The target is a bacterial T9SS type A sorting domain-containing protein, or possibly one domain of it.

Target sequence: MKRLESYHLSQNYPNPFNPCTEISYHLPKPSFVTLKVYDVLGREMMTLVNEKKPAGTYKINLNALGLESGIYFYQLKTEDFTEKKKMILLK

Starting antibody Fv, numbered sequentially along each chain: VH: EVQLQQSGTVLARPGASVKMSCEASGYSLTSGQMHWVKQRPGQGLEWIGAINLFNLKTSYIQKFKGKAKLTAVTSTTSVYMELSSLTNEDSAVYYCTLFPQVDGAFYWGQGTLVTVSA VL: EIVLTQSPVTLSVTPGDSVSLSCRASRDISKNLHWFQQTSHESPRLLIKYANELMSGIPSRFSGSGSGTDFTLSINSVETEDFGMYFCQQIQEYPVTFGGGTKLEIK

Computed backbone of the complex, before any changes:
Amino acid sequence: MKRLESYHLSQNYPNPFNPCTEISYHLPKPSFVTLKVYDVLGREMMTLVNEKKPAGTYKINLNALGLESGIYFYQLKTEDFTEKKKMILLK
Amino acid sequence: EVQLQQSGTVLARPGASVKMSCEASGYSLTSGQMHWVKQRPGQGLEWIGAINLFNLKTSYIQKFKGKAKLTAVTSTTSVYMELSSLTNEDSAVYYCTLFPQVDGAFYWGQGTLVTVSA
Amino acid sequence: EIVLTQSPVTLSVTPGDSVSLSCRASRDISKNLHWFQQTSHESPRLLIKYANELMSGIPSRFSGSGSGTDFTLSINSVETEDFGMYFCQQIQEYPVTFGGGTKLEIK
Repeated sequence: MKRLESYHLSQNYPNPFNPCTEISYHLPKPSFVTLKVYDVLGREMMTLVNEKKPAGTYKINLNALGLESGIYFYQLKTEDFTEKKKMILLK
Repeated sequence: EVQLQQSGTVLARPGASVKMSCEASGYSLTSGQMHWVKQRPGQGLEWIGAINLFNLKTSYIQKFKGKAKLTAVTSTTSVYMELSSLTNEDSAVYYCTLFPQVDGAFYWGQGTLVTVSA
Repeated sequence: EIVLTQSPVTLSVTPGDSVSLSCRASRDISKNLHWFQQTSHESPRLLIKYANELMSGIPSRFSGSGSGTDFTLSINSVETEDFGMYFCQQIQEYPVTFGGGTKLEIK
């Protein structure tokens, strides 16, 4: 298995999704990670990760039950890395 | 470990209201949903509604709109359900159950027994 | 709303038998179906999430299968502690709905 040498935030799959999707990310070193979801107005909708994690590749299964159809953003943030991606909930 | 502690047994008269509580420990109430479920003696499970713990938005099944009211106080890790205009049909055990959306599991409280009698 | 139909309503068996419980959804719910056990006056216990993911601490004699509209909970070699009620739940959309339950009872 090849190991990524840098931070990485994947595009969610499936996309569009209803109501489940998978988000993957990679940490090249131990990091305090936040992974949050926002709506199109920038309102924070949920927190998926908010903790220190060792180096490695991680998968998050998100169930958006109770959220309305629309465009959402998810953002991975560490001391050294920030990346944002768009996802589409289509009920 | 996630634990949900519900308030104690309620004895009420018809026409009254009751407010019951559900307190979470071992989980931050800034994400996820708290769902509420009714179970009458010897019967199945009936979903009442849910409250989004981040934005406090509520959703109810039609039968319980106007009957149940869900609220939350995130600073004290507590969620509440109020049932109004009680009748004998409201006599049941009521469960709170936490749905952490990244987990997909449901963590159940021990239930609150409500008995409505004249 | 999505209707879940469980069958049979009652299943009478002897310890050691293997059984299958059915849950059918009125619409496609992919794998967004959970199975719960309730063996007393206690709260339901989650056995299987997302149709086939066995929860930690649940005996391996329990398994789940299915996708779309037809789902099965299987118990290989029923034990005395398994008798009670079994419910399916869909988590595809609000309102969340449950099946009517299957009672697993001793013959």

All structures here are computed, and whether a mutation strengthens, weakens or preserves binding is a prediction rather than a measurement.

Problem: Round 1 mutates heavy Phe99 to Trp and light Tyr50 to Met. Phe99 rests against target Asn63 and Leu65, while Tyr50 touches target Cys20 and hydrogen-bonds to Asn63. Is predicted binding stronger or weaker?

Solution: Much weaker, with no reliable placement of the antibody. Trp may crowd the site and Met lacks Tyr's hydroxyl, but their effects cannot be separated.

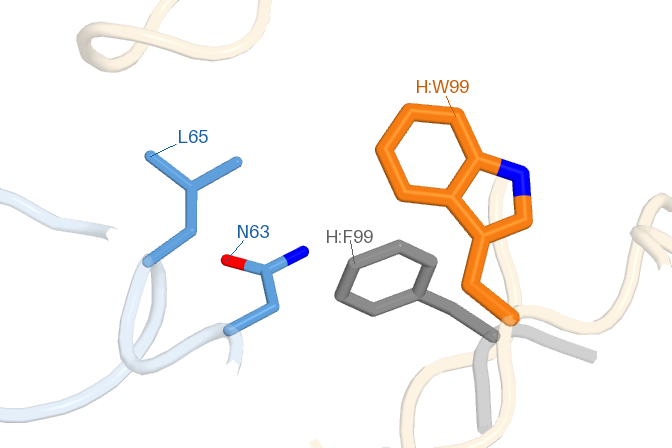
Heavy Phe99 to Trp near target Asn63 and Leu65, with the old side chain gray, the new one orange and target residues blue. Throughout, dashed lines are the polar contacts of just the one model drawn; some don't hold up in repeat predictions, and the text doesn't count them.

Problem: Round 2 mutates heavy Ser31 to Asp and heavy Phe99 to Leu. Ser31 grazes target Thr47, and Phe99 meets Asn63 and Leu65. What is the predicted impact?

Solution: Predicted binding falls sharply, and the complex is uncertain. The lost ring or the added charge could be responsible.

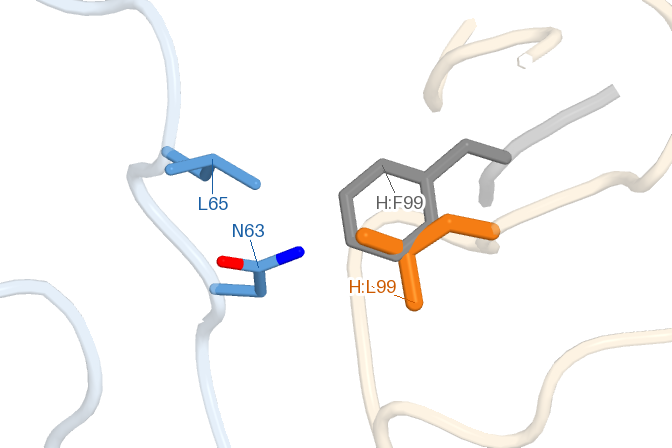
Heavy Phe99 to Leu near target Asn63 and Leu65.

Problem: Round 3 mutates light Ile91 to Gly and light Gln92 to Trp. Ile91 touches target Leu65, and Gln92 hydrogen-bonds to the target Asn18 backbone. Before I order this, is it expected to hurt binding?

Solution: Yes, badly, and no dependable pose emerges. Gly removes a nonpolar side chain and Trp replaces an amide with a bulky ring, so either may disrupt the fit.

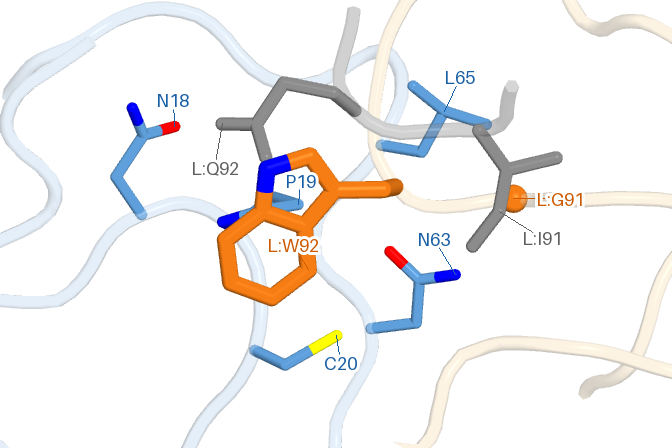
Light Ile91 to Gly and Gln92 to Trp near target Asn18, Asn63 and Leu65.

Problem: Round 4 mutates light Tyr50 to Met and light Val96 to Leu. Tyr50 engages target Cys20 and Asn63, while Val96 brushes Leu65. Stronger or weaker predicted binding?

Solution: Far weaker, with the binding geometry unresolved. Met50 also appears in round 1, which casts suspicion on it without isolating it.

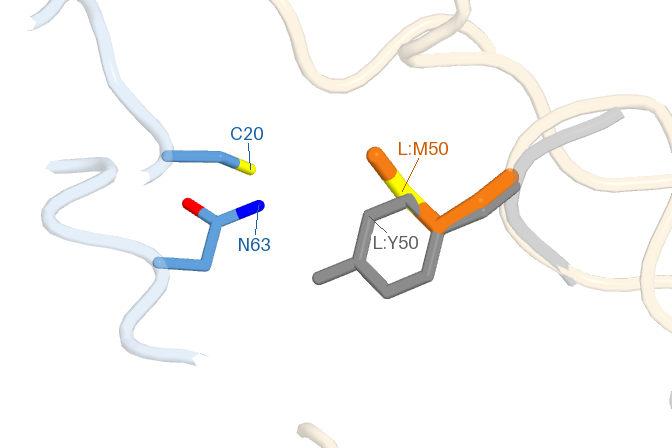
Light Tyr50 to Met, overlaid on the earlier pose, near target Cys20 and Asn63.

Problem: Round 5 mutates heavy Asn55 to Met and light Val96 to Thr. The old residues only skim target Met45 and Leu65, respectively. How does predicted binding respond?

Solution: It is about unchanged, so the starting design stays. Met55 grazes target Glu44 and Met45, and Thr96 has no lasting contact. Both positions seem peripheral.

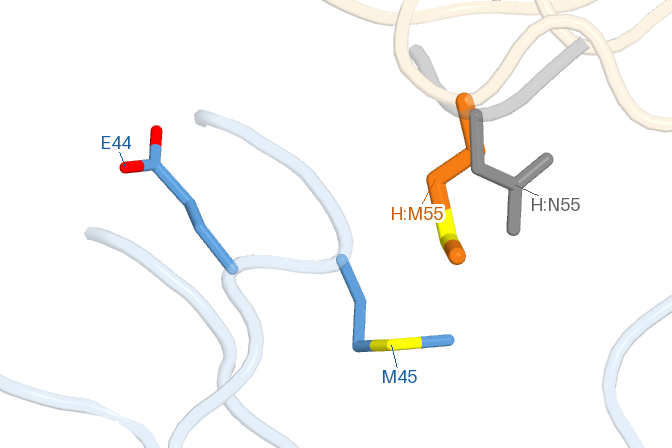
Heavy Asn55 to Met near target Glu44 and Met45.

Problem: Round 6 mutates heavy His35 to Asn and heavy Phe99 to Pro. His35 brushes target Leu65, and Phe99 lies against Leu65 and Asn63. Would this hurt predicted binding?

Solution: Yes, severely, leaving no trustworthy pose. Pro removes the aromatic ring and may distort the heavy CDR3 loop, though Asn35 could contribute.

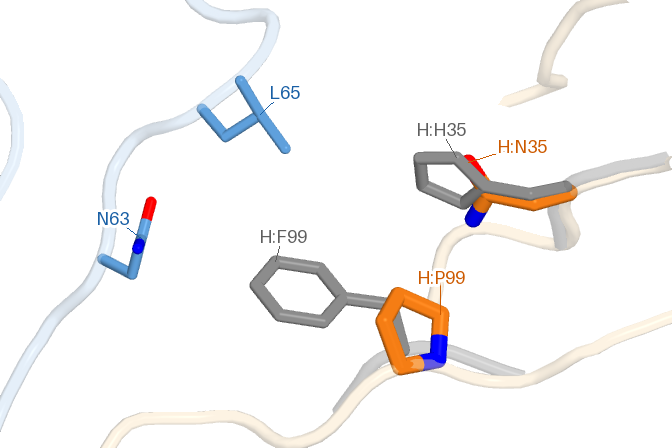
Heavy Phe99 to Pro and His35 to Asn, overlaid on the earlier pose, near target Asn63 and Leu65.

Problem: Round 7 mutates heavy Phe99 to Leu and light Val96 to Pro. Phe99 covers target Asn63 and Leu65, and Val96 skims Leu65. Is the variant predicted to be stronger or weaker?

Solution: Much weaker. Pro96 presses against Leu65, but Leu99 keeps no consistent contact, and light Tyr50 loses its hydrogen bond to Asn63. Leu may be too small to fill the ring's space.

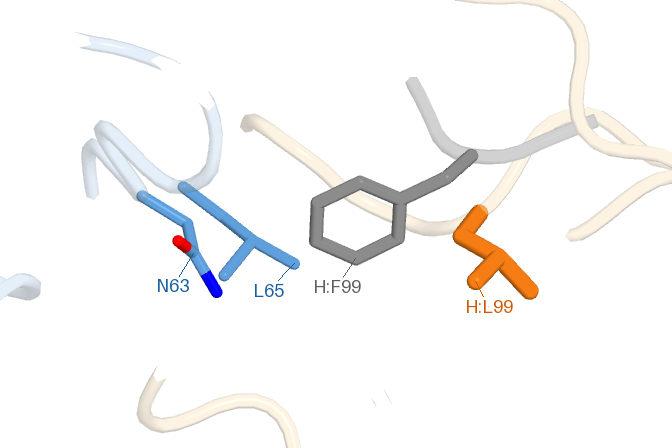
Heavy Phe99 to Leu near target Asn63 and Leu65.

Problem: Round 8 mutates light Tyr50 to Phe and light Tyr94 to Phe. Tyr50 touches target Cys20 and hydrogen-bonds to Asn63, while Tyr94 lies on target Leu65 and Gly66. What is the expected effect?

Solution: Predicted binding decreases. Both rings keep their packing, but the hydrogen bond to Asn63 disappears, making the Tyr50 hydroxyl the likelier loss.

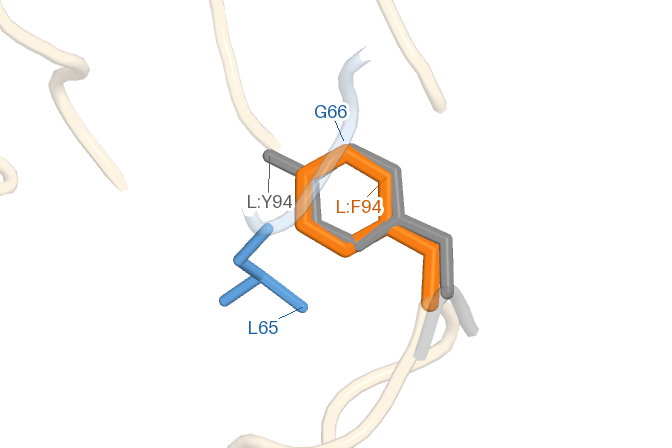
Light Tyr94 to Phe near target Leu65 and Gly66.

Problem: Round 9 mutates heavy Gln101 to Glu and light Tyr94 to Leu. Gln101 touches target Met46, pairs backbones with Asn63 and also hydrogen-bonds to the Asn63 and Leu65 backbones. Tyr94 covers Leu65 and Gly66. Should I expect binding to suffer?

Solution: Yes, greatly, and the model finds no convincing pose. Charged Glu cannot donate side-chain hydrogen bonds as Gln does, so it probably sits poorly beside backbone carbonyls.

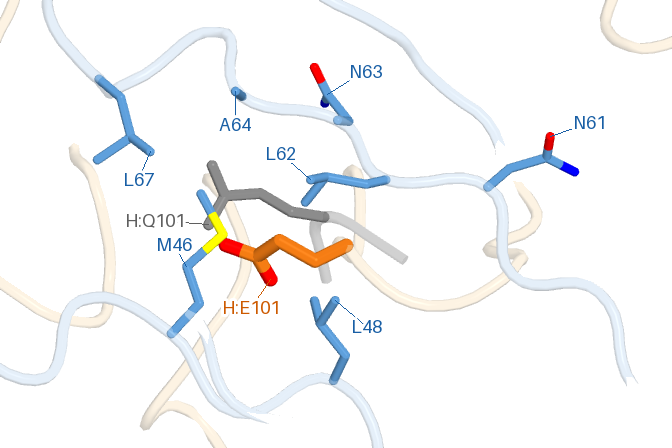
Heavy Gln101 to Glu near target Met46, Asn63 and Ala64.

Problem: Round 10 mutates heavy Thr30 to Val and light Tyr94 to Leu. Thr30 has no lasting contact, while Tyr94 meets target Leu65 and Gly66. Stronger or weaker in the prediction?

Solution: Stronger, and both mutations carry forward. Val30 reaches target Leu48 and Leu94 retains Tyr's contacts, although heavy Lys57 loses its salt bridge to target Glu68. The added nonpolar packing plausibly helps. Leu94 is tolerated here, pointing to Glu101 as round 9's trouble.

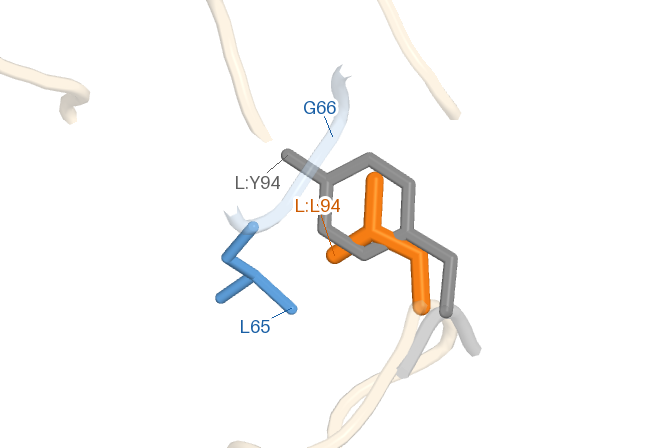
Light Tyr94 to Leu near target Leu65 and Gly66.

Problem: Round 11 mutates heavy Gln101 to Tyr and light Asn32 to Val in the best design so far. Gln101 touches target Met46 and hydrogen-bonds to Asn63 and Leu65, while Asn32 grazes target Asn18, Pro19 and Cys20. What is the predicted impact?

Solution: Predicted binding increases, and both are kept. Tyr101 gives up Gln's side-chain hydrogen bonds but retains the Asn63 backbone pairing and spans target Met46, Ala64 and Leu67. Val32 settles against Cys20. Light Ile91 gains a backbone hydrogen bond to Asn63 and packs against Leu65, while heavy Phe54 leaves target Met45. Better coverage of nonpolar surface may explain the gain.

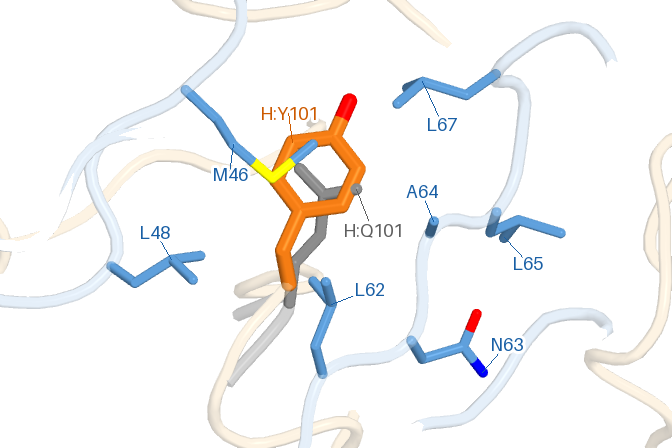
Heavy Gln101 to Tyr near target Met46, Ala64 and Leu67.

Problem: Round 12 mutates heavy Phe54 to Val and heavy Tyr101 to Gln. Phe54 touches target Glu44, while Tyr101 engages Met46, Asn63, Ala64 and Leu67. Before ordering, should I expect harm to binding?

Solution: Yes, a great deal. Val54 meets target Glu44, Met45 and Met46, but Gln101 only brushes Asn61. Heavy Val30 loses Leu48, and heavy Ser31 loses Met46 and its backbone pairing with Thr47. Gln101 fits in earlier designs, so the combination probably shifts the antibody.

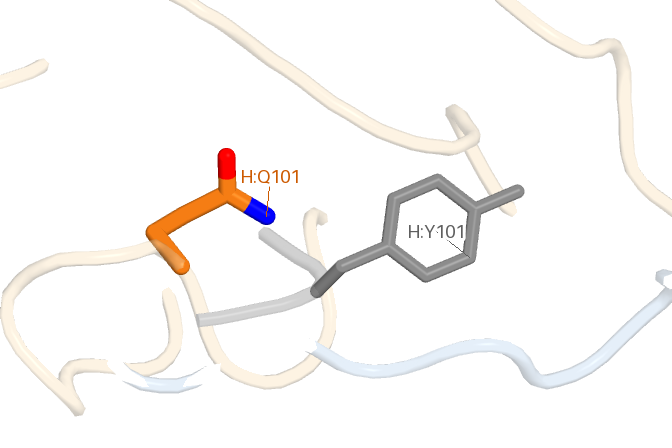
Heavy Tyr101 to Gln, with the old binder overlaid on the new pose and no target residue near enough to draw.

Problem: Round 13 mutates heavy Gln33 to Met and heavy Phe99 to Tyr. Gln33 hydrogen-bonds to the target Leu65 backbone, and Phe99 touches Asn63 and Leu65. Is modelled binding stronger or weaker?

Solution: Far weaker. Met33 merely grazes Leu65. Tyr99 touches and hydrogen-bonds to Asn63 but leaves Leu65, while light Tyr50 loses its Asn63 bond and light Ile91 loses Leu65. New packing by heavy Phe54 on target Met45 and light Gln92 on target Pro19 does not compensate. The added hydroxyl may compete with Tyr50, and losing Gln33's bond may also matter.

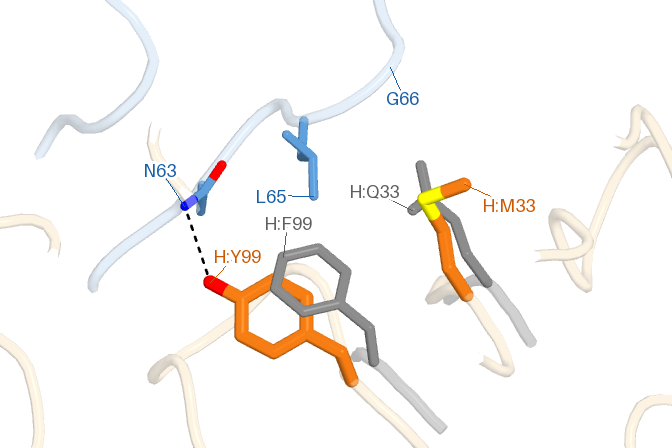
Heavy Phe99 to Tyr and Gln33 to Met near target Asn63, Leu65 and Gly66.

Problem: Round 14 mutates heavy Val30 to Ser and heavy Asp103 to Ser. Val30 rests on target Leu48, and Asp103 skims target Asn61. How is binding predicted to change?

Solution: It drops steeply. Ser103 still skims Asn61, but Ser30 has no stable contact. Heavy Ser31 loses target Met46 and Thr47, and light Ile91 loses its Asn63 bond. Val30 may anchor this loop, though Asp103 could matter too.

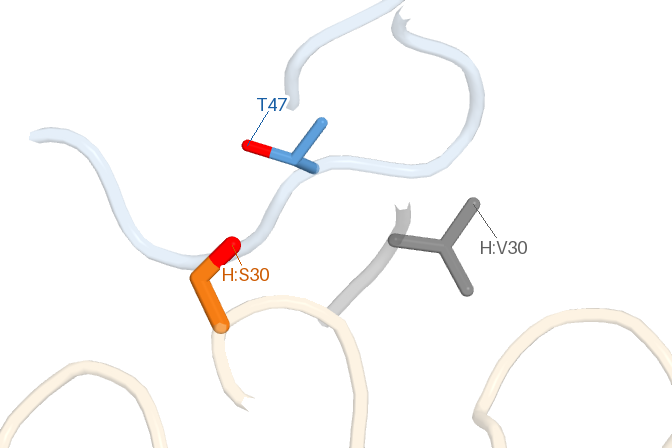
Heavy Val30 to Ser near target Thr47, with the old binder overlaid on the new pose.

Problem: Round 15 mutates heavy Leu29 to Ser and heavy Tyr101 to Trp. Leu29 brushes target Thr47 and Asn50, while Tyr101 engages Met46, Asn63, Ala64 and Leu67. Does this hurt predicted binding?

Solution: Yes. Trp101 keeps Tyr's contacts and Ser29 grazes Thr47, but heavy Val30 loses target Leu48 and light Ile91 loses target Leu65. Either mutation might be nudging these contacts apart.

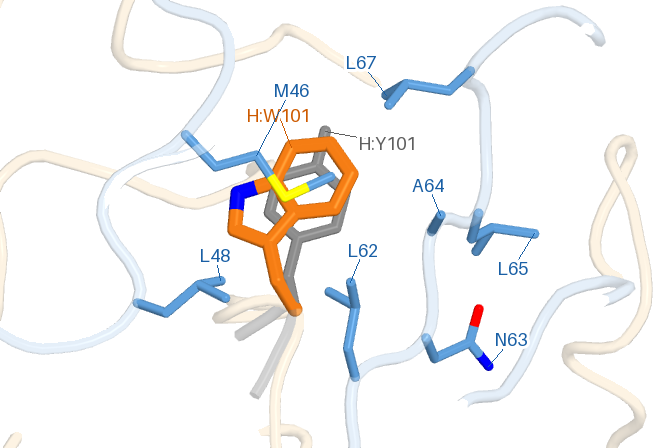
Heavy Tyr101 to Trp near target Met46, Ala64 and Leu67.

Problem: Round 16 mutates heavy Leu29 to Asn and light Glu53 to Lys. Leu29 lightly touches target Thr47 and Asn50, and Glu53 has no regular contact. Stronger or weaker predicted binding?

Solution: Stronger, and both carry forward. Asn29 nestles against Asn50 and forms a backbone hydrogen bond with it, which plausibly helps. Lys53 makes no regular contact, so the contacts cannot explain any part it plays.

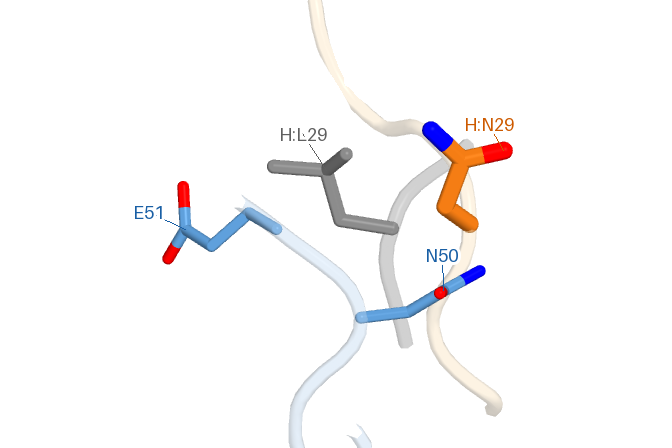
Heavy Leu29 to Asn near target Asn50 and Glu51.

Problem: Round 17 mutates heavy Tyr101 to Asn and light Leu94 to Gln. Tyr101 here touches target Met46 and pairs backbones with Asn63, while Leu94 covers Leu65 and Gly66. What is the predicted impact?

Solution: Predicted binding falls sharply. Asn101 keeps those contacts and adds a hydrogen bond to the Asn63 backbone, but Gln94 loses Gly66 and heavy Asn29 detaches from target Asn50. The polar replacements may cover these surfaces less well.

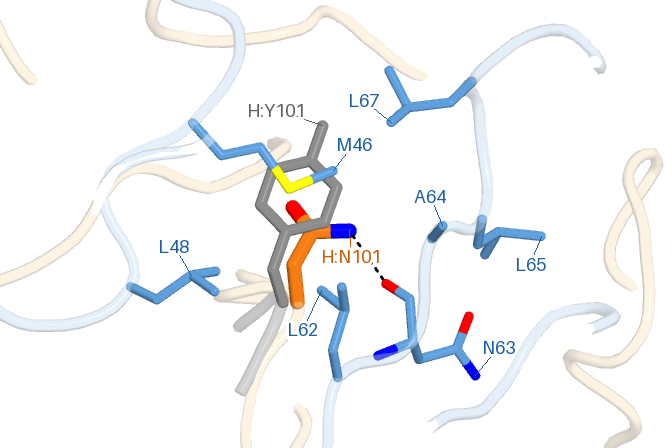
Heavy Tyr101 to Asn near target Met46, Asn63 and Leu65.

The overall best design comes from round 16, with a confidently modelled interface and far stronger predicted binding than the start. It carries heavy Leu29 to Asn, Thr30 to Val and Gln101 to Tyr, plus light Asn32 to Val, Glu53 to Lys and Tyr94 to Leu.

Final sequence: VH: EVQLQQSGTVLARPGASVKMSCEASGYSNVSGQMHWVKQRPGQGLEWIGAINLFNLKTSYIQKFKGKAKLTAVTSTTSVYMELSSLTNEDSAVYYCTLFPYVDGAFYWGQGTLVTVSA VL: EIVLTQSPVTLSVTPGDSVSLSCRASRDISKVLHWFQQTSHESPRLLIKYANKLMSGIPSRFSGSGSGTDFTLSINSVETEDFGMYFCQQIQELPVTFGGGTKLEIK

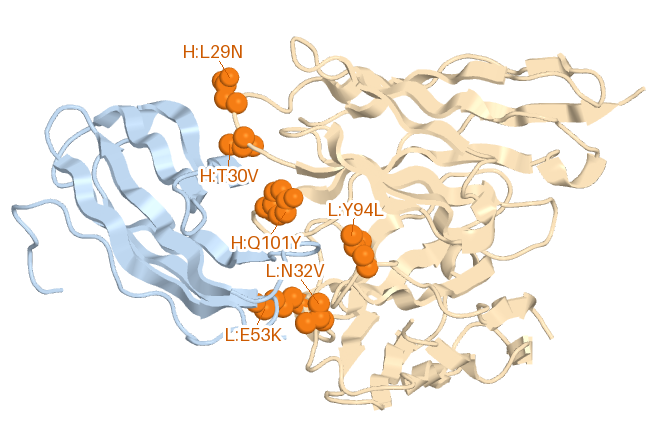
The final complex, with the target pale blue, the binder pale orange and the mutated side chains as orange spheres.

The predictions favor a binder centered on target Asn63 and Leu65. Heavy Phe99 packs against both, light Tyr50 offers Asn63 a hydroxyl, and heavy Gln33 offers the Leu65 backbone an amide. Heavy Tyr101 pairs backbones with Asn63 and lays a ring against target Met46.

Around that center, they favor aliphatic side chains: heavy Val30 on target Leu48 and Val49, heavy Val102 on Leu48 and Ile60, light Val32 on Pro19 and Cys20, and light Leu94 on Leu65 and Gly66. Hydrogen bonds complete the interface, from heavy Asn29, Ser31 and Asp103 to target Asn50, Thr47 and Asn61, and from light Ile91 and Gln92 to target Asn63 and Asn18, respectively.

They disfavor replacing heavy Phe99 or light Tyr50, putting Glu or Asn at heavy 101, and making heavy 30 or light 94 polar. Because mutations come in pairs throughout, these single-position preferences remain inferences.